Biochemist: The target is a hydrolase with this sequence: MATLRAPRPERATSMPERIYLAGPMSPASFGLSEAPSDWDWNHPAFNRLAAQYRAQGYEVVNPAELDAEAGDVGDLEWHEYLRRDIKVLADCTRIVMLPGWHNSKGARLEHYIASELGFEVDYL

The starting binder is a nanobody, numbered sequentially along its chain: EVQLVESGGGLVQPGRSLTLSCAASGFTFSNYAMGWYRQAPGKQRELVAAINGGITYYADSVKGRFTISRDNAKNSIYLQMNSLRPEDTALYYCAAYDMDLDKTYWGQGTQVTVSS

This is the structural model for those sequences.
Amino acid sequence: MATLRAPRPERATSMPERIYLAGPMSPASFGLSEAPSDWDWNHPAFNRLAAQYRAQGYEVVNPAELDAEAGDVGDLEWHEYLRRDIKVLADCTRIVMLPGWHNSKGARLEHYIASELGFEVDYL
Amino acid sequence: EVQLVESGGGLVQPGRSLTLSCAASGFTFSNYAMGWYRQAPGKQRELVAAINGGITYYADSVKGRFTISRDNAKNSIYLQMNSLRPEDTALYYCAAYDMDLDKTYWGQGTQVTVSS
Repeated sequence: MATLRAPRPERATSMPERIYLAGPMSPASFGLSEAPSDWDWNHPAFNRLAAQYRAQGYEVVNPAELDAEAGDVGDLEWHEYLRRDIKVLADCTRIVMLPGWHNSKGARLEHYIASELGFEVDYL
Repeated sequence: EVQLVESGGGLVQPGRSLTLSCAASGFTFSNYAMGWYRQAPGKQRELVAAINGGITYYADSVKGRFTISRDNAKNSIYLQMNSLRPEDTALYYCAAYDMDLDKTYWGQGTQVTVSS
């Protein structure tokens, strides 16, 4: 029986991994249909983690930064956010699950997709 | 089965502080959004504060005065209530929200009375 494990393993010469951060952002995780006016979308936690991983040499895809870059936070439909996020998730190799991800519909979808794509999965 | 047990209620004077505790069992604690609700006599139950991971929510009436916190090692959440007012008098309930079932589990409640 031949294995399809083709290339000789590179020793872990530490090529930077591309990490995707996943976790709760929306008030839907509490069963709320509207965001309160001062809702921070958990951006401080995402941004802090992104900085920490980047300081260790990782490339980081941070959805909080994607939201800020687009300048359209709150104007996109659910499926538009999801489509954007799936595109960038597919280019990553590791996913980091922030606390509370079990009560985040988006984070659970990203976790499922990443698991099927063979990502390394870290749980905080 | 999910069990939530509140404690720490009591009678306090206006301007004082009180800390409520809620011990949880019967579920994987870190997987739930948790919260505090309150119900004054003749009023509907209202959400006071909620926490899911690092996300917190506060009702406008308690912002700046109340703080929710979570200790996963003790399977507990807390509500630090500062600068208490008579309007805060209510039965306070711990709650756990299950998104998959769209169901909220409730504790028995602990009474907070703020009176001169």

Structural biologist: All the structures and binding effects here are computer predictions, not measurements.

Biochemist: What does Y97T in the binder's CDR3 do?

Structural biologist: Predicted binding is reduced. The tyrosine lies against target S29, F30 and G31, whereas the threonine variant cannot be placed reliably. A short, branched side chain probably cannot cover the surface that the ring does.

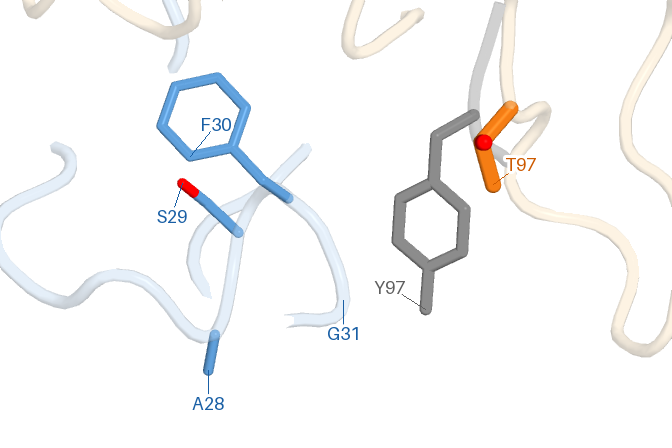
Y97T is overlaid on the earlier pose near target S29, F30 and G31, with the old side chain gray, the new one orange and target residues blue. Each close-up shows one of several predicted models, with close polar atoms joined by dashes; some don't hold up in repeat predictions, and the text doesn't count them.

Biochemist: And A33I/M99F, in CDR1 and CDR3?

Structural biologist: The predicted effect is negative. Binder A33 touches target F30, and binder M99 runs along target N103, S104, K105 and R108. Both replacements are bulkier and may fit poorly, but the variant's pose is uncertain and neither can be blamed alone.

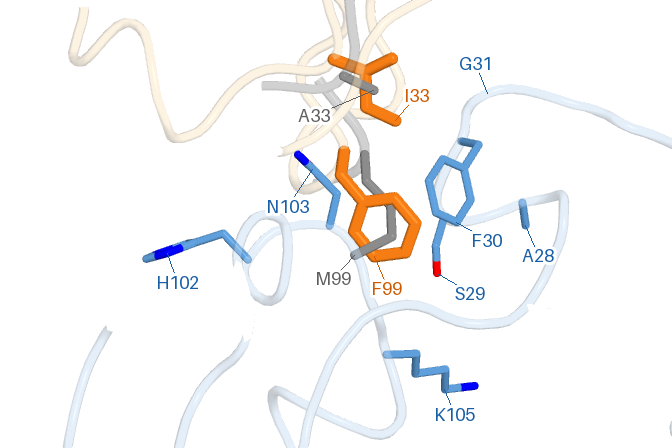
A33I/M99F is shown with target residues including F30, N103 and K105.

Biochemist: How about I51L/N52K in CDR2?

Structural biologist: This step is predicted to be damaging. Binder I51 only grazes target F30, but binder N52 contacts target F30 and G100 and hydrogen bonds to the G100 backbone. A long, charged lysine may not reproduce that compact arrangement, though there is no dependable pose and the leucine could also contribute.

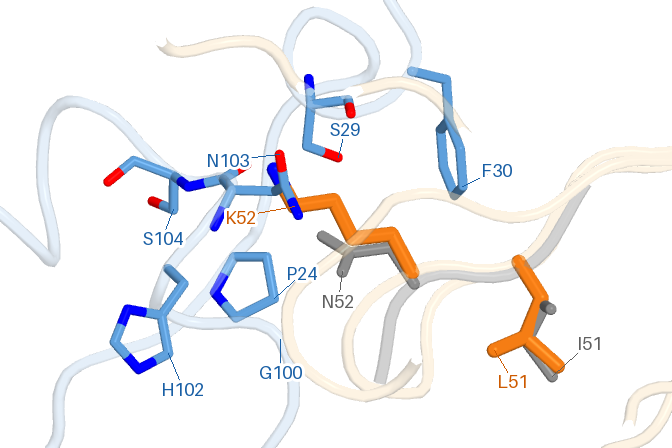
I51L/N52K is superimposed on the earlier pose beside target S29, F30 and G100.

Biochemist: What happens with Y57R/M99F?

Structural biologist: It reduces predicted binding. In the binder's CDR2, Y57 rests against target P36 and W39, ring-shaped partners that suit an aromatic side chain. Arginine may suit them less, but the new contacts are unclear, and its effect cannot be separated from that of M99F.

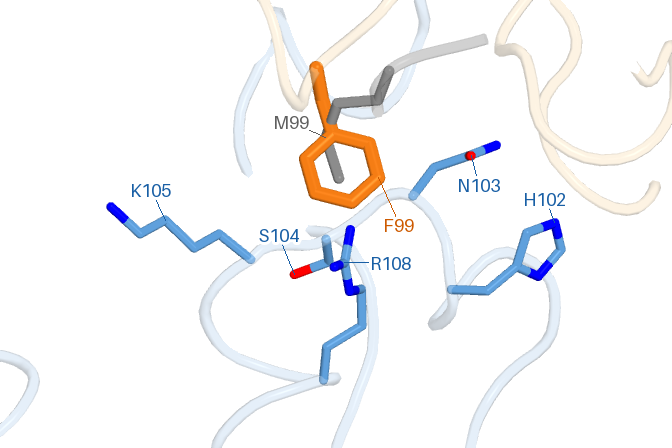
M99F appears beside target N103, S104, K105 and R108.

Biochemist: What about N52T alone?

Structural biologist: Its predicted effect is negative, and the model settles on no clear pose. Threonine is polar too, but shorter and branched, so the hydrogen bond to target G100 plausibly depends on the reach and shape of asparagine. The starting sequence remains the working design.

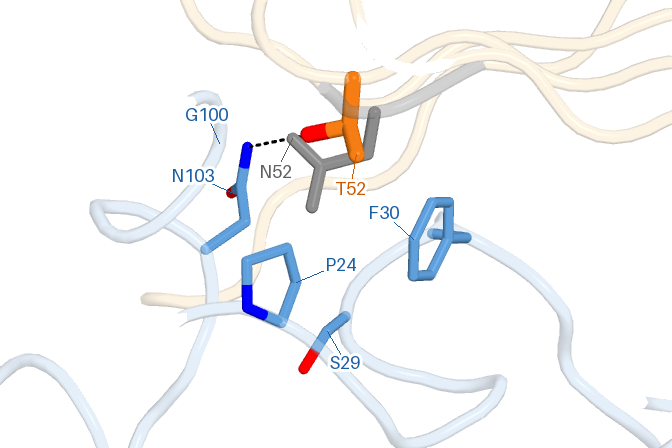
N52T is drawn with target S29, F30 and G100.

Biochemist: How does N31F/I55V fare?

Structural biologist: Predicted binding is improved, and this becomes the working design. In CDR1, phenylalanine gives up the hydrogen bond from binder N31 to target H102 but still sits against that histidine. In CDR2, valine keeps target F30 and N42 while losing isoleucine's contacts with P24, M25 and W39. Packing between the phenylalanine and histidine rings may outweigh those losses, although the step isolates neither mutation.

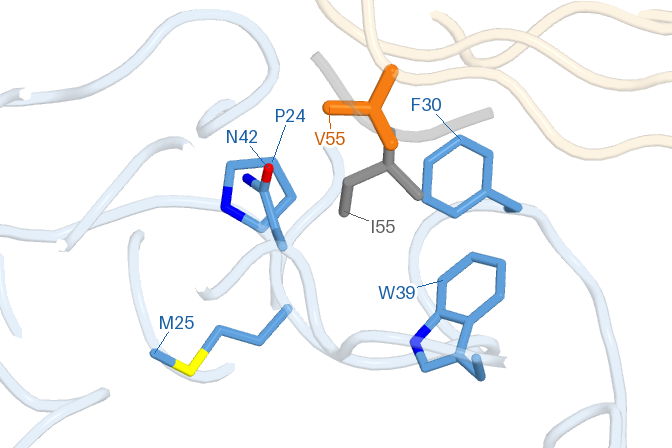
I55V is shown among target P24, M25, F30, W39 and N42.

Biochemist: From there, what does N52D/V55I do?

Structural biologist: It is predicted to be very damaging. In the working design, binder N52 hydrogen bonds to the backbone of target S29 and G100. Aspartate has a similar shape, but carries a negative charge and lacks the amide's hydrogen bond donor. Since V55I only restores the starting residue, aspartate is the likelier cause, though no trustworthy pose confirms it.

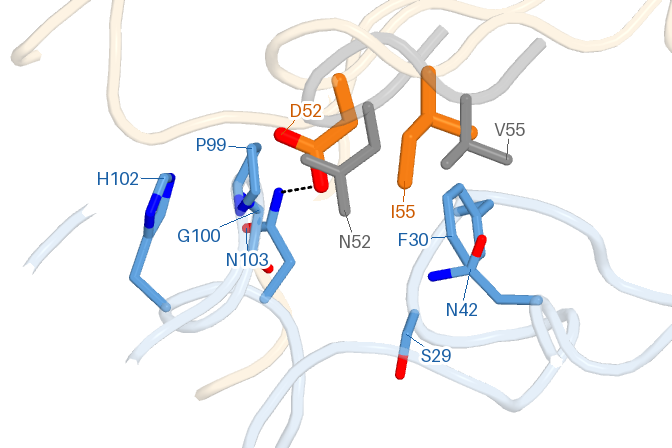
N52D/V55I appears with target S29, F30, N42 and G100.

Biochemist: And A50G/V55I, both in CDR2?

Structural biologist: Predicted binding is greatly improved, and both mutations are carried forward. Binder I55 again reaches target P24, M25 and W39 as well as F30 and N42, while G50 hardly meets the F30 ring that alanine touched. Nearby, binder Y57 gains contact with target F30, and binder N52 bonds to the side chain of target S29 instead of its backbone.

Binder D60 is also no longer close to the like-charged target D38, although a backbone hydrogen bond from binder M99 to target N103 is lost. Removing the methyl group may let the binder settle better around target F30, but the gain belongs to the pair.

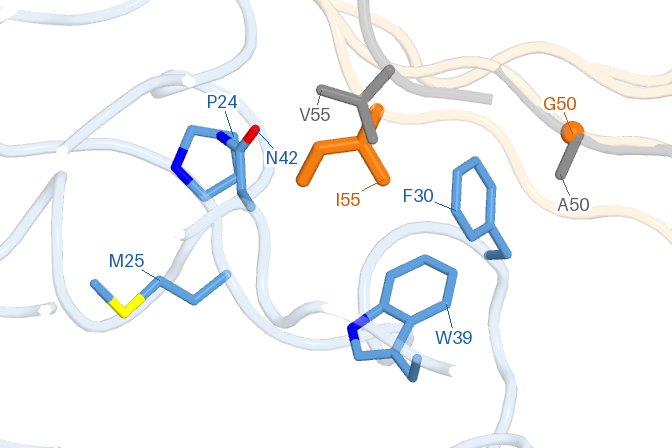
A50G/V55I is drawn with target P24, M25, F30, W39 and N42.

Biochemist: What comes of F31N/G50S?

Structural biologist: The predicted effect is strongly negative. Binder F31 lies against target H102, and its backbone now hydrogen bonds to target N103. The step removes that ring and puts a side chain back at binder position 50, close to target F30. Either lost packing or crowding could matter, and the variant's placement is too uncertain to decide.

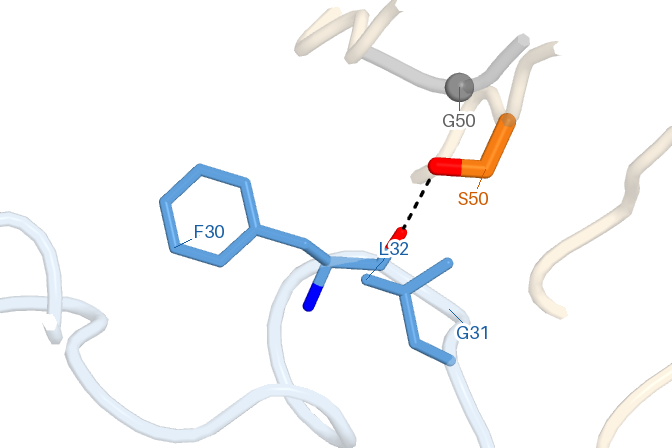
G50S is shown near target F30, G31 and L32.

Biochemist: What about G54W in CDR2?

Structural biologist: It is predicted to be advantageous and joins the working design. Glycine merely brushes target P99, whereas tryptophan spreads over A45 and L49 on a target helix and L98 and P99 on a loop. Its broad ring probably helps by burying a hydrophobic patch that glycine leaves uncovered.

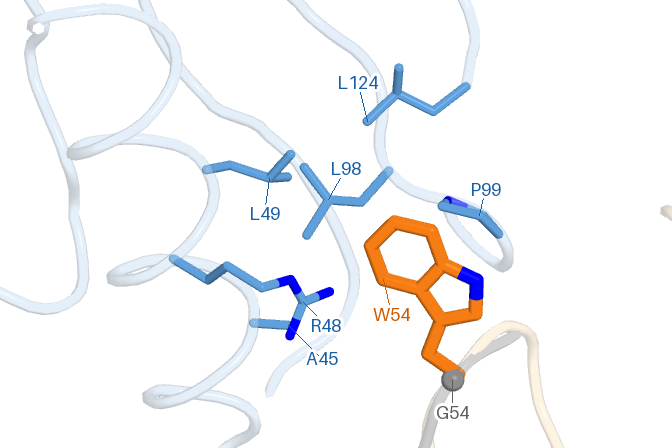
G54W appears with target A45, R48, L49, L98, P99 and L124.

Biochemist: How does A33P/Y97N compare?

Structural biologist: Predicted binding is sharply reduced. Binder A33 now touches target S29 and F30, and binder Y97 also meets S29. Proline may distort CDR1, and asparagine offers less packing surface than tyrosine, but without a credible pose these remain possibilities.

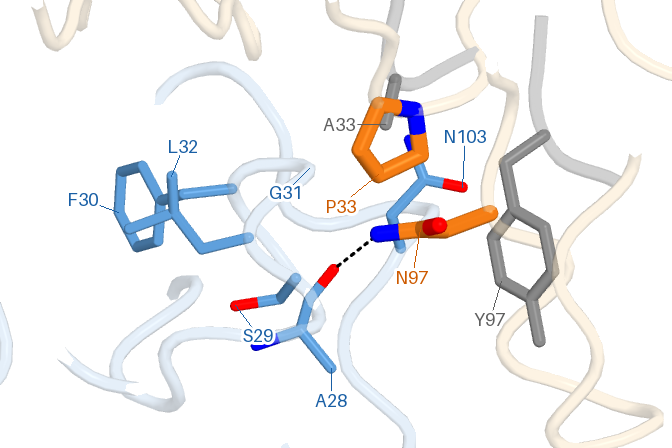
A33P/Y97N is drawn near target S29, F30 and G31.

Biochemist: And A33H/N52M?

Structural biologist: That pair is predicted to be highly damaging, with no reliable binding geometry. Histidine puts a ring where a methyl group fits against target S29 and F30. Methionine cannot replace the hydrogen bonds from binder N52 to target S29 and G100. Either could account for the loss.

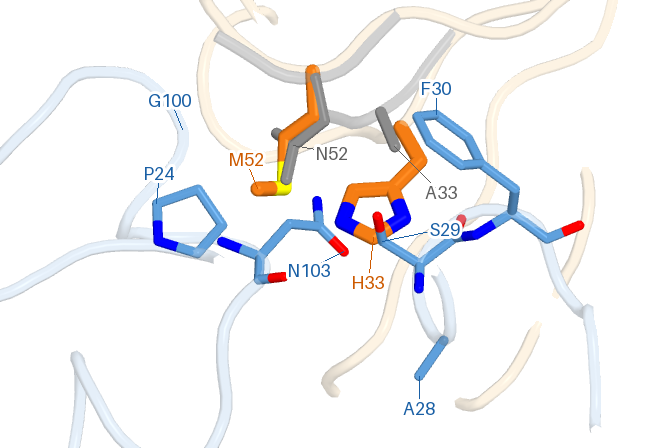
A33H/N52M is laid over the earlier pose beside target S29, F30 and G100.

Biochemist: What does W54I give?

Structural biologist: A large reduction in predicted binding. Tryptophan's packing against target A45, L49, L98 and P99 gives way to glancing contacts with N42, A45 and R48. Binder Y97 picks up target F30, but binder F31 loses its backbone hydrogen bond to target N103. Being hydrophobic is apparently not enough without the reach to span the patch.

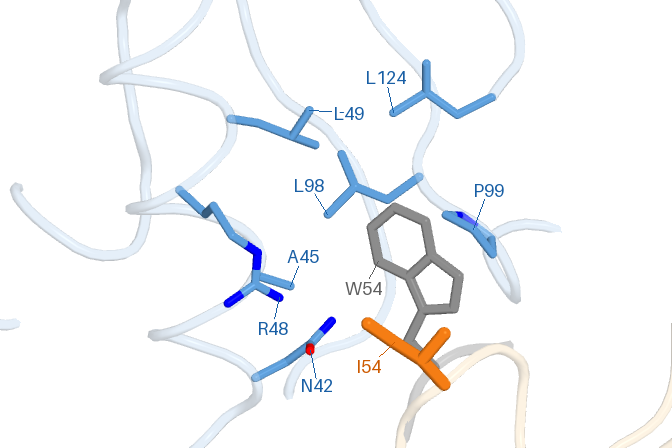
W54I is shown with target N42, A45, R48, L49, L98 and P99.

Biochemist: What is the result of A33Q/G53A?

Structural biologist: Its predicted effect is strongly negative. Glutamine may be too large beside target S29 and F30. Binder G53 scarcely touches target P99 and G100, but glycine could permit a CDR2 backbone shape that alanine disfavors. The pose is unresolved, so contacts cannot distinguish these explanations.

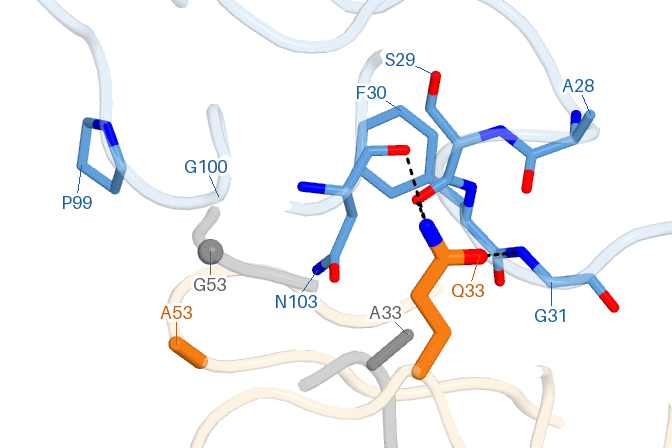
A33Q/G53A appears beside target S29, F30, P99 and G100.

Biochemist: How about W54E?

Structural biologist: Predicted binding is reduced. Glutamate only skims target R48 and P99, forming no salt bridge with the arginine, and binder I55 loses target M25. Uncovering the hydrophobic patch is again the likely cost, though the contacts do not clearly explain why isoleucine fares worse.

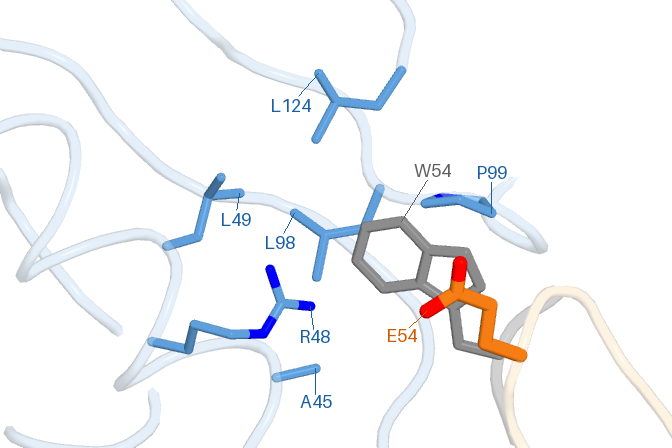
W54E is drawn with target A45, R48, L49, L98 and P99.

Biochemist: And Y97G?

Structural biologist: It is predicted to be very damaging. The ring's contact with target S29 disappears, leaving glycine in faint contact with target N103. Binder M99 gains S29 but loses S104 on the target, while binder A33 loses its packing with S29 and binder N52 its hydrogen bond to it. The tyrosine therefore seems to support its neighbors' contacts as well as making its own.

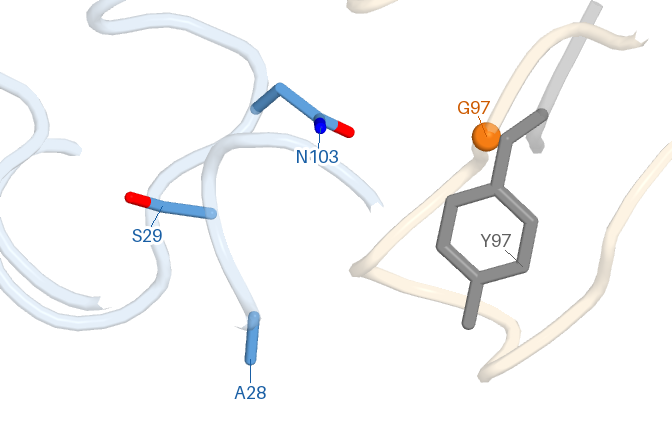
Y97G is shown near target A28, S29 and N103.

Biochemist: Which design is best overall?

Structural biologist: The one carrying N31F/A50G/G54W, which has a confidently modelled interface and greatly improved predicted binding over the start. Its sequence is: EVQLVESGGGLVQPGRSLTLSCAASGFTFSFYAMGWYRQAPGKQRELVAGINGWITYYADSVKGRFTISRDNAKNSIYLQMNSLRPEDTALYYCAAYDMDLDKTYWGQGTQVTVSS

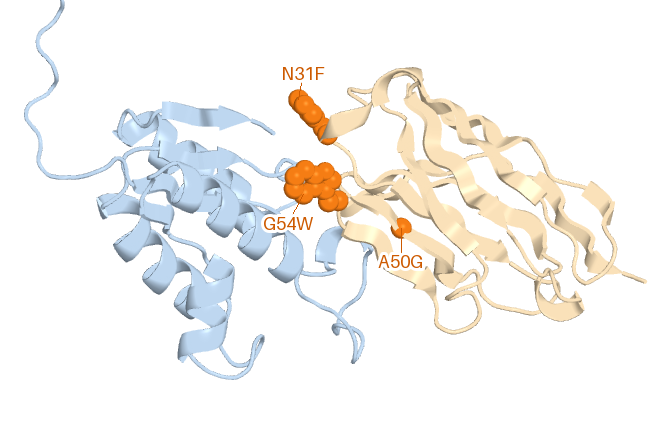
The whole final complex shows the target in pale blue and the binder in pale orange, with side chains that differ from the start as orange spheres.

Biochemist: So what does this target want from a binder?

Structural biologist: The predictions favor a close fit around target S29 and F30. On the binder, that means asparagine at 52 for hydrogen bonds, tyrosine at 97, and isoleucine at 55 and tyrosine at 57 against target F30 and W39. They also favor tryptophan at binder 54, spanning target A45, L49, L98 and P99. Small residues at binder 33, 50 and 53 and phenylalanine at 31 appear suitable, although these, like 55 and 57, vary only in paired mutations.

The best model also retains binder L47 against target L32, binder M99 along target N103 to K105, and salt bridges from binder K63 and D100 to target D38 and R108, respectively. The predictions argue against replacing the amide at binder 52, shrinking the aromatic side chains at 54 or 97 and, more tentatively, adding bulk at 33, 50 or 53.